Student: The target is an acyl CoA binding protein from Lautropia: MTGGYVMSSLEDAFRKAQQDVHDLSVPPGRIMQLRLYALFMQATSGNASGARPGFSDFEARSRWDAWQALSGLAREDAMSEYIAEAGRLKYRQLLGAV

The starting binder is an antibody Fv: VH: QVQLVESGGGVVRPGRSLRLSCAASGFTFFFSSMNWVRQAPGKGLEWVAYISFGGINKYYRDSVKGRFTISRDDSKNTLYLQMNSLRTEDTAVYYCARQFEYFGLASYREKYMDVWGLGTTVTVSS VL: DIVMTQSPLSLSVTPGEPASISCRSSQSVVDSYGNNFLDWYLQKPGHSPQLLIYLASNRFSGVPDRFSGSGSGTEYTLKISRVEAEDVGVYYCMQSLEVPYTFGQGTKLEIK

How does it sit on the target?

Tutor: Mainly through its heavy chain (HC), with little from the light chain (LC). Numbering is sequential along each chain and follows no antibody scheme. All structures and outcomes here are computed predictions, judged at the interface and not measured.

In CDR-H1, HC Thr28 rests against target Pro27 and Pro28, HC Phe30 against target Tyr37 and Arg63, and HC Phe31 against target Val21, Gln33 and Leu36. From CDR-H2, HC Phe53 meets target Tyr37 and Phe40. CDR-H3 lies along the helix bearing target Glu11, Arg15, Gln18 and His22.

Student: What does HC R98A do?

Tutor: It is predicted to be harmful. HC Arg98, in CDR-H3, lies against target His22 and hydrogen bonds to both its side chain and its backbone. Alanine has neither the reach nor the donor groups for this, which may be why the model cannot place the design reliably. The starting design remains the parent sequence.

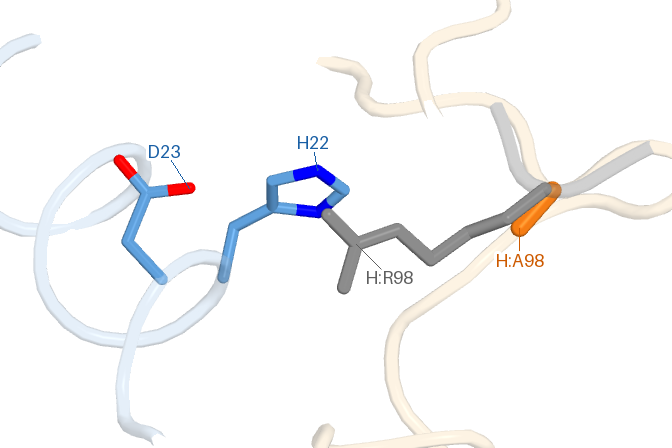
HC R98A overlaid on the parent pose, with the old side chain gray, the new one orange, and target His22 and Asp23 blue. Dashes in these pictures mark polar contacts in a single prediction; the text follows the consensus of the predictions, so the two can differ.

Student: What about HC F31N, in CDR-H1?

Tutor: By the model, this design is much less likely to bind. HC Phe31 covers a largely hydrophobic patch formed by target Val21, Leu36 and Gln33. Asparagine is smaller and polar, so it probably covers that patch poorly, although its placement is too uncertain to describe any contacts. Phenylalanine stays.

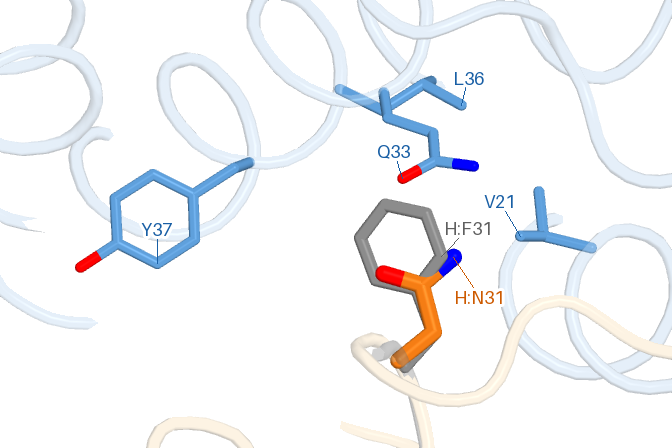
HC F31N overlaid on the parent pose, beside target Val21, Gln33, Leu36 and Tyr37.

Student: And HC T28N, in the same loop?

Tutor: The modelled interface improves. Where threonine only leans on two prolines, HC Asn28 hydrogen bonds to target Gln33 and the backbone of target Val21. It also pairs backbone to backbone with target His22 and Leu24, and rests against target His22 and Pro27. An amide can both donate and accept hydrogen bonds, which seems to suit this junction of helix and loop.

Elsewhere, HC Asp74 gains a salt bridge with target Arg63, while HC Arg98 loses its bond to the backbone of target His22. This design becomes the parent sequence.

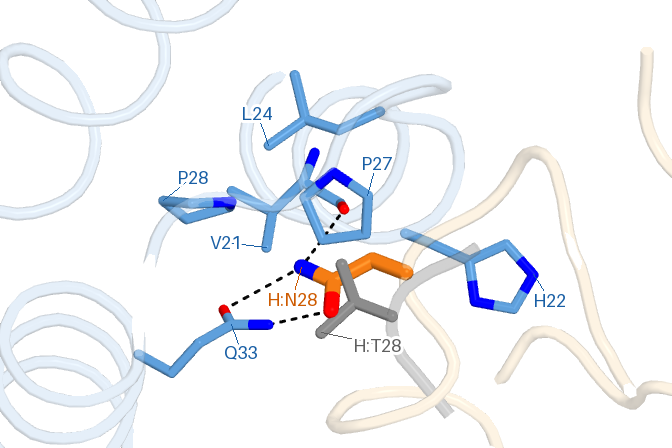
HC T28N with target Val21, His22, Leu24, Pro27, Pro28 and Gln33.

Student: How does HC F31W fare on that parent?

Tutor: Predicted affinity decreases sharply. Tryptophan keeps the contacts that phenylalanine now makes with target Val21, Leu36 and Tyr37, reaches target Phe40 and hydrogen bonds to target Gln33. However, the salt bridge from HC Asp74 to target Arg63 disappears. The larger ring may shift the surrounding fit, and it is not kept.

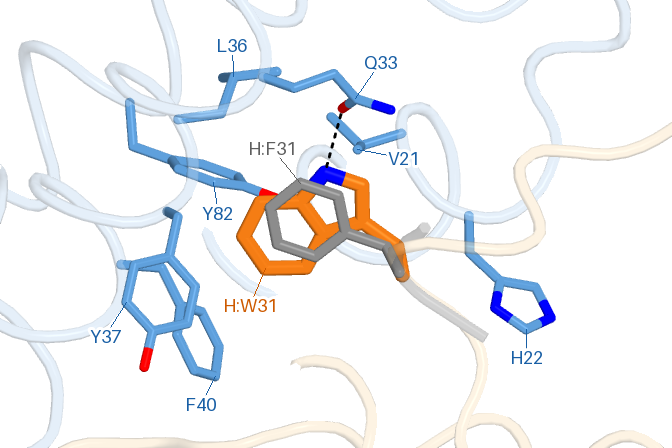
HC F31W among target Val21, Gln33, Leu36, Tyr37 and Phe40.

Student: What happens with LC N58D?

Tutor: The modelled interface deteriorates, so asparagine stays. The substitution adds a negative charge to CDR-L2, but neither residue makes lasting contact with the target. The contacts do not explain this result.

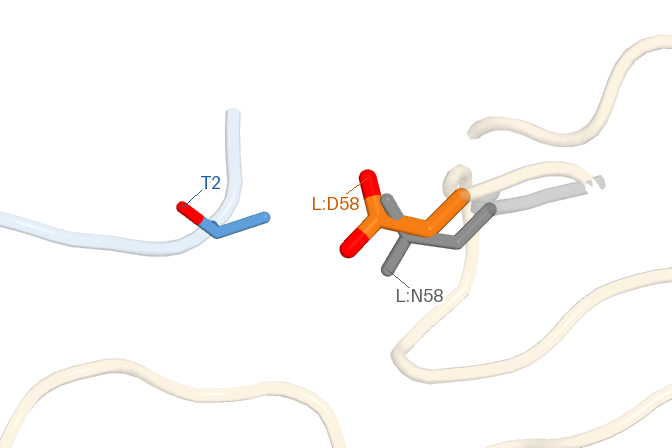
LC N58D with target Thr2.

Student: What does HC G54D do in CDR-H2?

Tutor: Predicted affinity increases greatly. The backbone of HC Gly54 hydrogen bonds to target Arg63, whereas aspartate lies against that arginine. A negative side chain beside a positive one plausibly helps, although no salt bridge between them is modelled. HC Tyr102 also gains a hydrogen bond to the backbone of target Glu11, while HC Tyr112 loses one to target Gln19. The parent sequence now carries HC T28N/G54D.

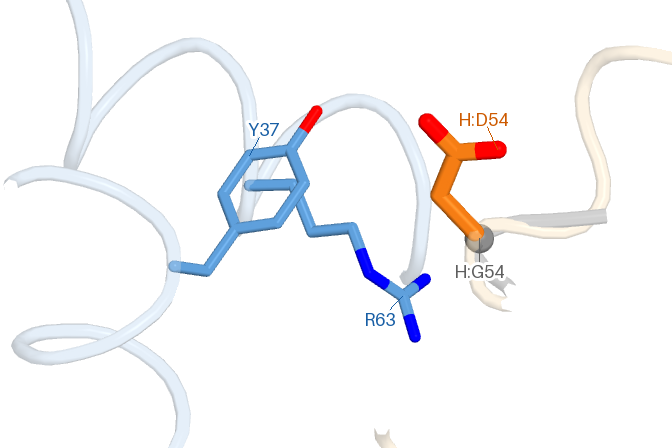
HC G54D beside target Tyr37 and Arg63.

Student: And HC F30I, back in CDR-H1?

Tutor: That is predicted to be very harmful. HC Phe30 touches target Gln33 and Arg63, but isoleucine reaches only the glutamine. HC Asn28 also loses its hydrogen bond to target Gln33, and HC Asp54 its contact with target Arg63. The flat ring seems to support these neighbours better than a branched side chain does, and it stays.

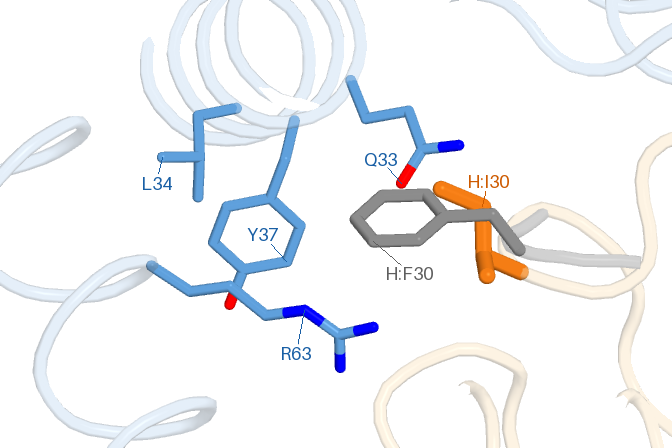
HC F30I with target Gln33, Leu34, Tyr37 and Arg63.

Student: What about HC Y102L, in CDR-H3?

Tutor: The model rates this design less likely to bind. HC Tyr102 lies along target Arg15 and Gln18 and hydrogen bonds to the side chain and backbone of target Glu11. Leucine, with no ring or hydroxyl, keeps only the arginine contact. A new backbone hydrogen bond from HC Leu105 to target Tyr5 apparently does not compensate, and the parent stands.

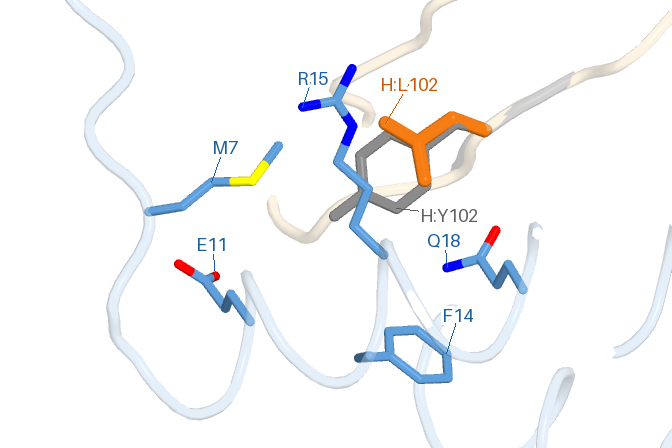
HC Y102L near target Glu11, Phe14, Arg15 and Gln18.

Student: What follows from HC S32P?

Tutor: The modelled interface deteriorates badly. HC Ser32, in CDR-H1, hydrogen bonds to target His22, while proline merely presses against it. HC Arg98 loses its hold on that histidine too. Removing both polar partners at once is a likely cause, and proline may also constrain the loop. Serine is retained.

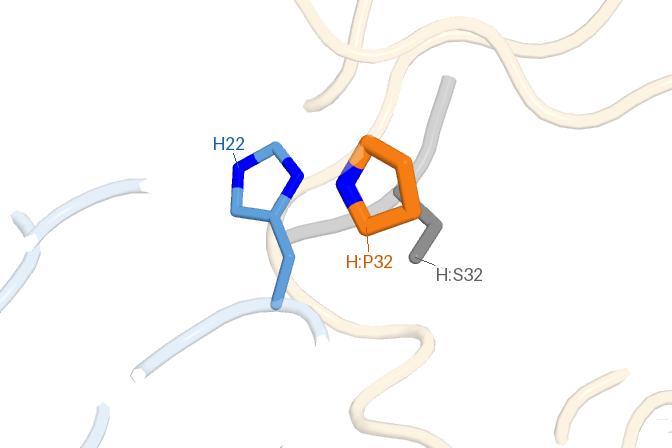
HC S32P next to target His22.

Student: What if HC N28T restores the original threonine?

Tutor: Predicted affinity drops steeply. Threonine keeps the hydrogen bond to the backbone of target Val21, but loses the bond to target Gln33 and the backbone pairing with target His22 and Leu24. HC Phe103 also loses its backbone bond to target Gln18. The asparagine network therefore seems to matter even with HC Asp54 present, and HC Asn28 stays.

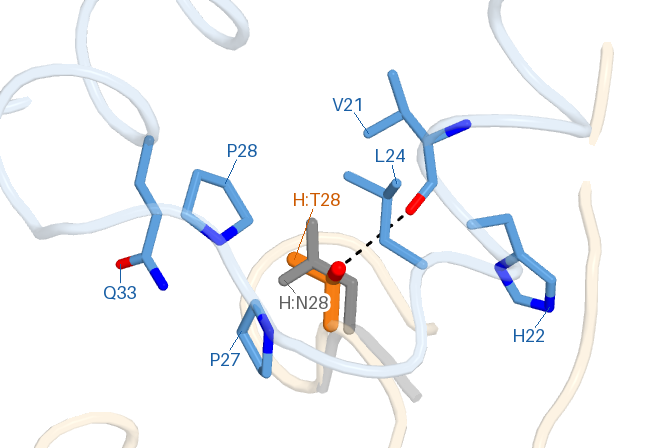
HC N28T with target Val21, His22, Leu24, Pro27, Pro28 and Gln33.

Student: How about HC D54W?

Tutor: This design is far less likely to bind, by the model. Aspartate touches only target Arg63, while tryptophan also spreads over target Tyr37, Phe40 and Met41. Yet HC Phe53 loses contact with target Tyr37, and HC Asp74 loses its salt bridge. A small acidic residue appears to suit this spot better than a bulky ring competing with its neighbour. Aspartate is kept.

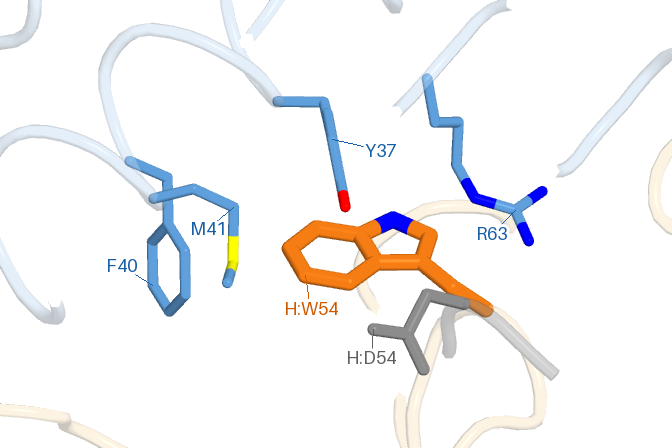
HC D54W with target Tyr37, Phe40, Met41 and Arg63.

Student: What does HC F100Y change?

Tutor: Predicted affinity stays about the same. Either ring at this CDR-H3 position rests on target Gln19 and His22, and the added hydroxyl finds no target partner. Hydrogen bonds from HC Ser32 to target His22 and from HC Tyr102 to the target Glu11 backbone drop out without evident cost. The parent sequence is unchanged.

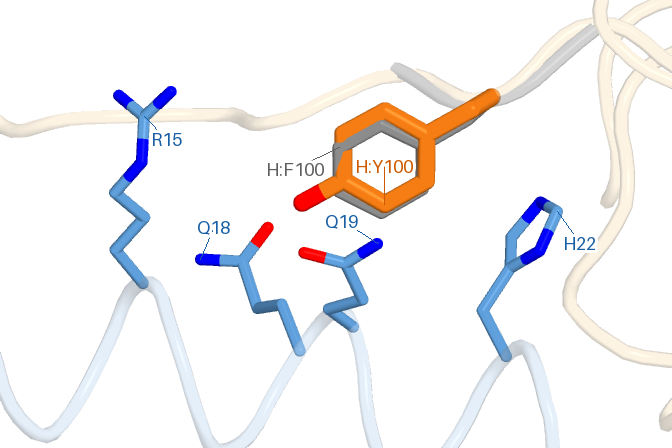
HC F100Y beside target Arg15, Gln18, Gln19 and His22.

Student: What happens with HC F30S?

Tutor: The modelled interface deteriorates severely. Phenylalanine spans target Gln33 and Arg63, and a short, polar serine probably cannot fill that space. The model settles on no dependable placement, so the new contacts are unknown. Together with the isoleucine design, this suggests that a smaller side chain is insufficient here. HC Phe30 remains in the parent sequence.

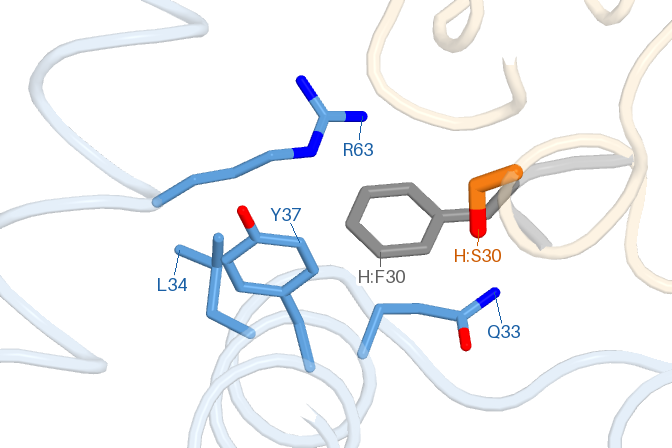
HC F30S overlaid on the parent pose, with target Gln33, Leu34, Tyr37 and Arg63.

Student: And HC F103H, in CDR-H3?

Tutor: It is predicted to be harmless, with no clear benefit. Histidine, like phenylalanine, touches target Phe40 and hydrogen bonds through its backbone to target Gln18. That bond needs no particular side chain, and the smaller ring seems sufficient for the packing. The substitution is not carried forward.

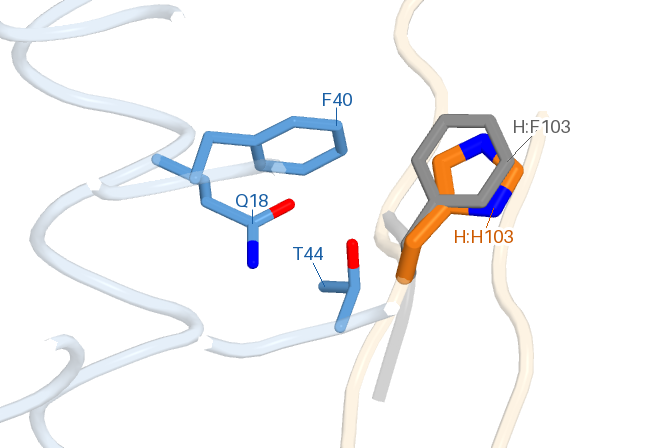
HC F103H with target Gln18, Phe40 and Thr44.

Student: How does HC Y102H compare with the parent?

Tutor: Predicted affinity decreases. Histidine preserves the contacts with target Arg15 and Gln18 but loses the hydrogen bonds to target Glu11. Leucine loses them too, which suggests that tyrosine's reach to the glutamate is what counts. Tyrosine remains.

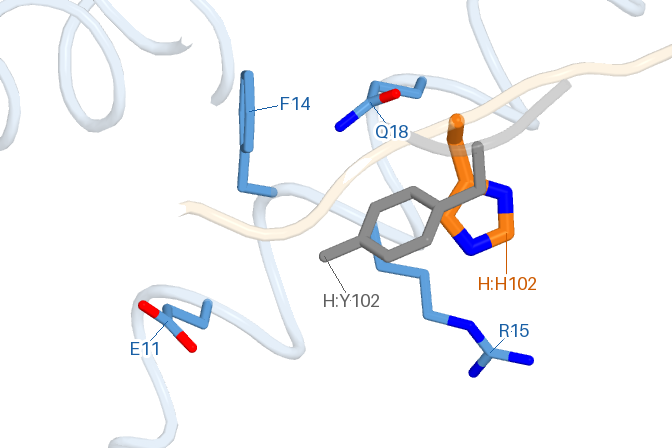
HC Y102H near target Glu11, Phe14, Arg15 and Gln18.

Student: What about HC Y108R, also in CDR-H3?

Tutor: The modelled interface is about as good as before. Tyrosine only grazes target Glu11, whereas arginine forms a salt bridge with target Asp12. Meanwhile, HC Tyr102 loses its bond to the backbone of target Glu11. The changes may cancel, or a peripheral salt bridge may add little in competition with water. The parent stands.

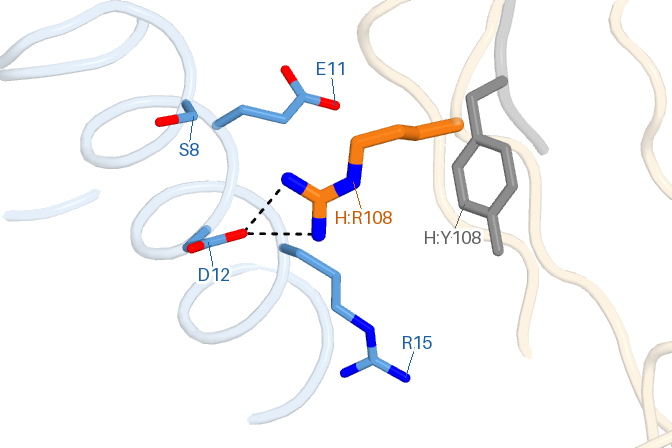
HC Y108R with target Ser8, Glu11, Asp12 and Arg15.

Student: What does HC F30W do?

Tutor: It is predicted to be strongly harmful. Tryptophan retains phenylalanine's contacts with target Gln33 and Arg63 and adds target Leu34 and Tyr37, while HC Tyr102 loses its bond to the backbone of target Glu11. Substitutions predicted to be harmless lose that bond too, so the contacts do not explain the drop. Phenylalanine stays.

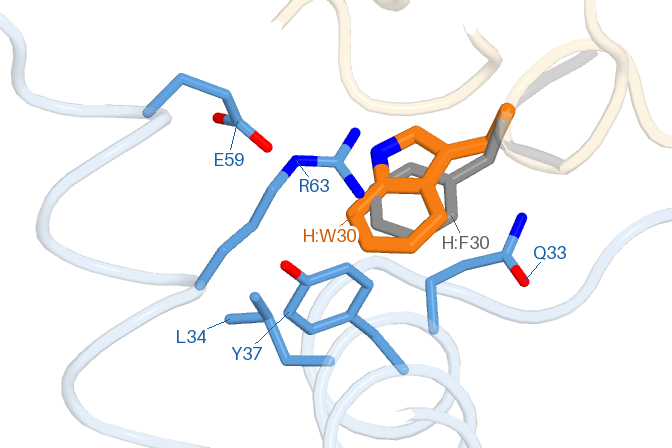
HC F30W with target Gln33, Leu34, Tyr37, Glu59 and Arg63.

Student: Which design is best overall?

Tutor: The one carrying HC T28N/G54D. By the model it is far more likely to bind than the starting design, and its interface is predicted with confidence. Its sequence is: VH: QVQLVESGGGVVRPGRSLRLSCAASGFNFFFSSMNWVRQAPGKGLEWVAYISFDGINKYYRDSVKGRFTISRDDSKNTLYLQMNSLRTEDTAVYYCARQFEYFGLASYREKYMDVWGLGTTVTVSS VL: DIVMTQSPLSLSVTPGEPASISCRSSQSVVDSYGNNFLDWYLQKPGHSPQLLIYLASNRFSGVPDRFSGSGSGTEYTLKISRVEAEDVGVYYCMQSLEVPYTFGQGTKLEIK

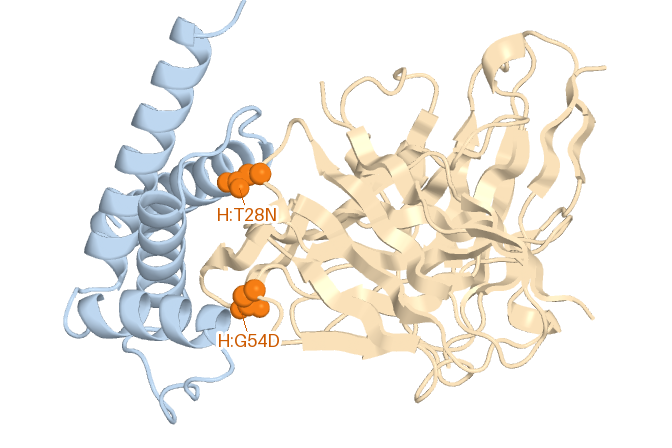
The whole final complex, with the target pale blue, the binder pale orange, and the side chains of HC Asn28 and Asp54 as orange spheres.

Student: So what does this target want from a binder?

Tutor: The predictions favor a heavy-chain interface of closely fitted rings and well-placed polar groups. They favor asparagine at HC position 28, bonding to target Gln33 and the backbone around target His22, and a small acidic residue at HC position 54 beside target Arg63, which also pairs with framework HC Asp74.

Phenylalanine is preferred at HC position 30, across target Gln33 and Arg63, and at HC position 31, over target Val21, Leu36 and Tyr37. The model also favors keeping HC Ser32 and Arg98 at target His22, and HC Tyr102 within bonding reach of target Glu11. HC positions 100, 103 and 108 each tolerate the one alternative tried, without gain.

The predictions argue against smaller side chains at HC positions 30, 31, 98 and 102, proline at HC position 32, and aspartate at LC position 58. They also disfavor tryptophan at HC positions 30, 31 and 54: in each case it touches more of the target, yet predicted affinity falls sharply.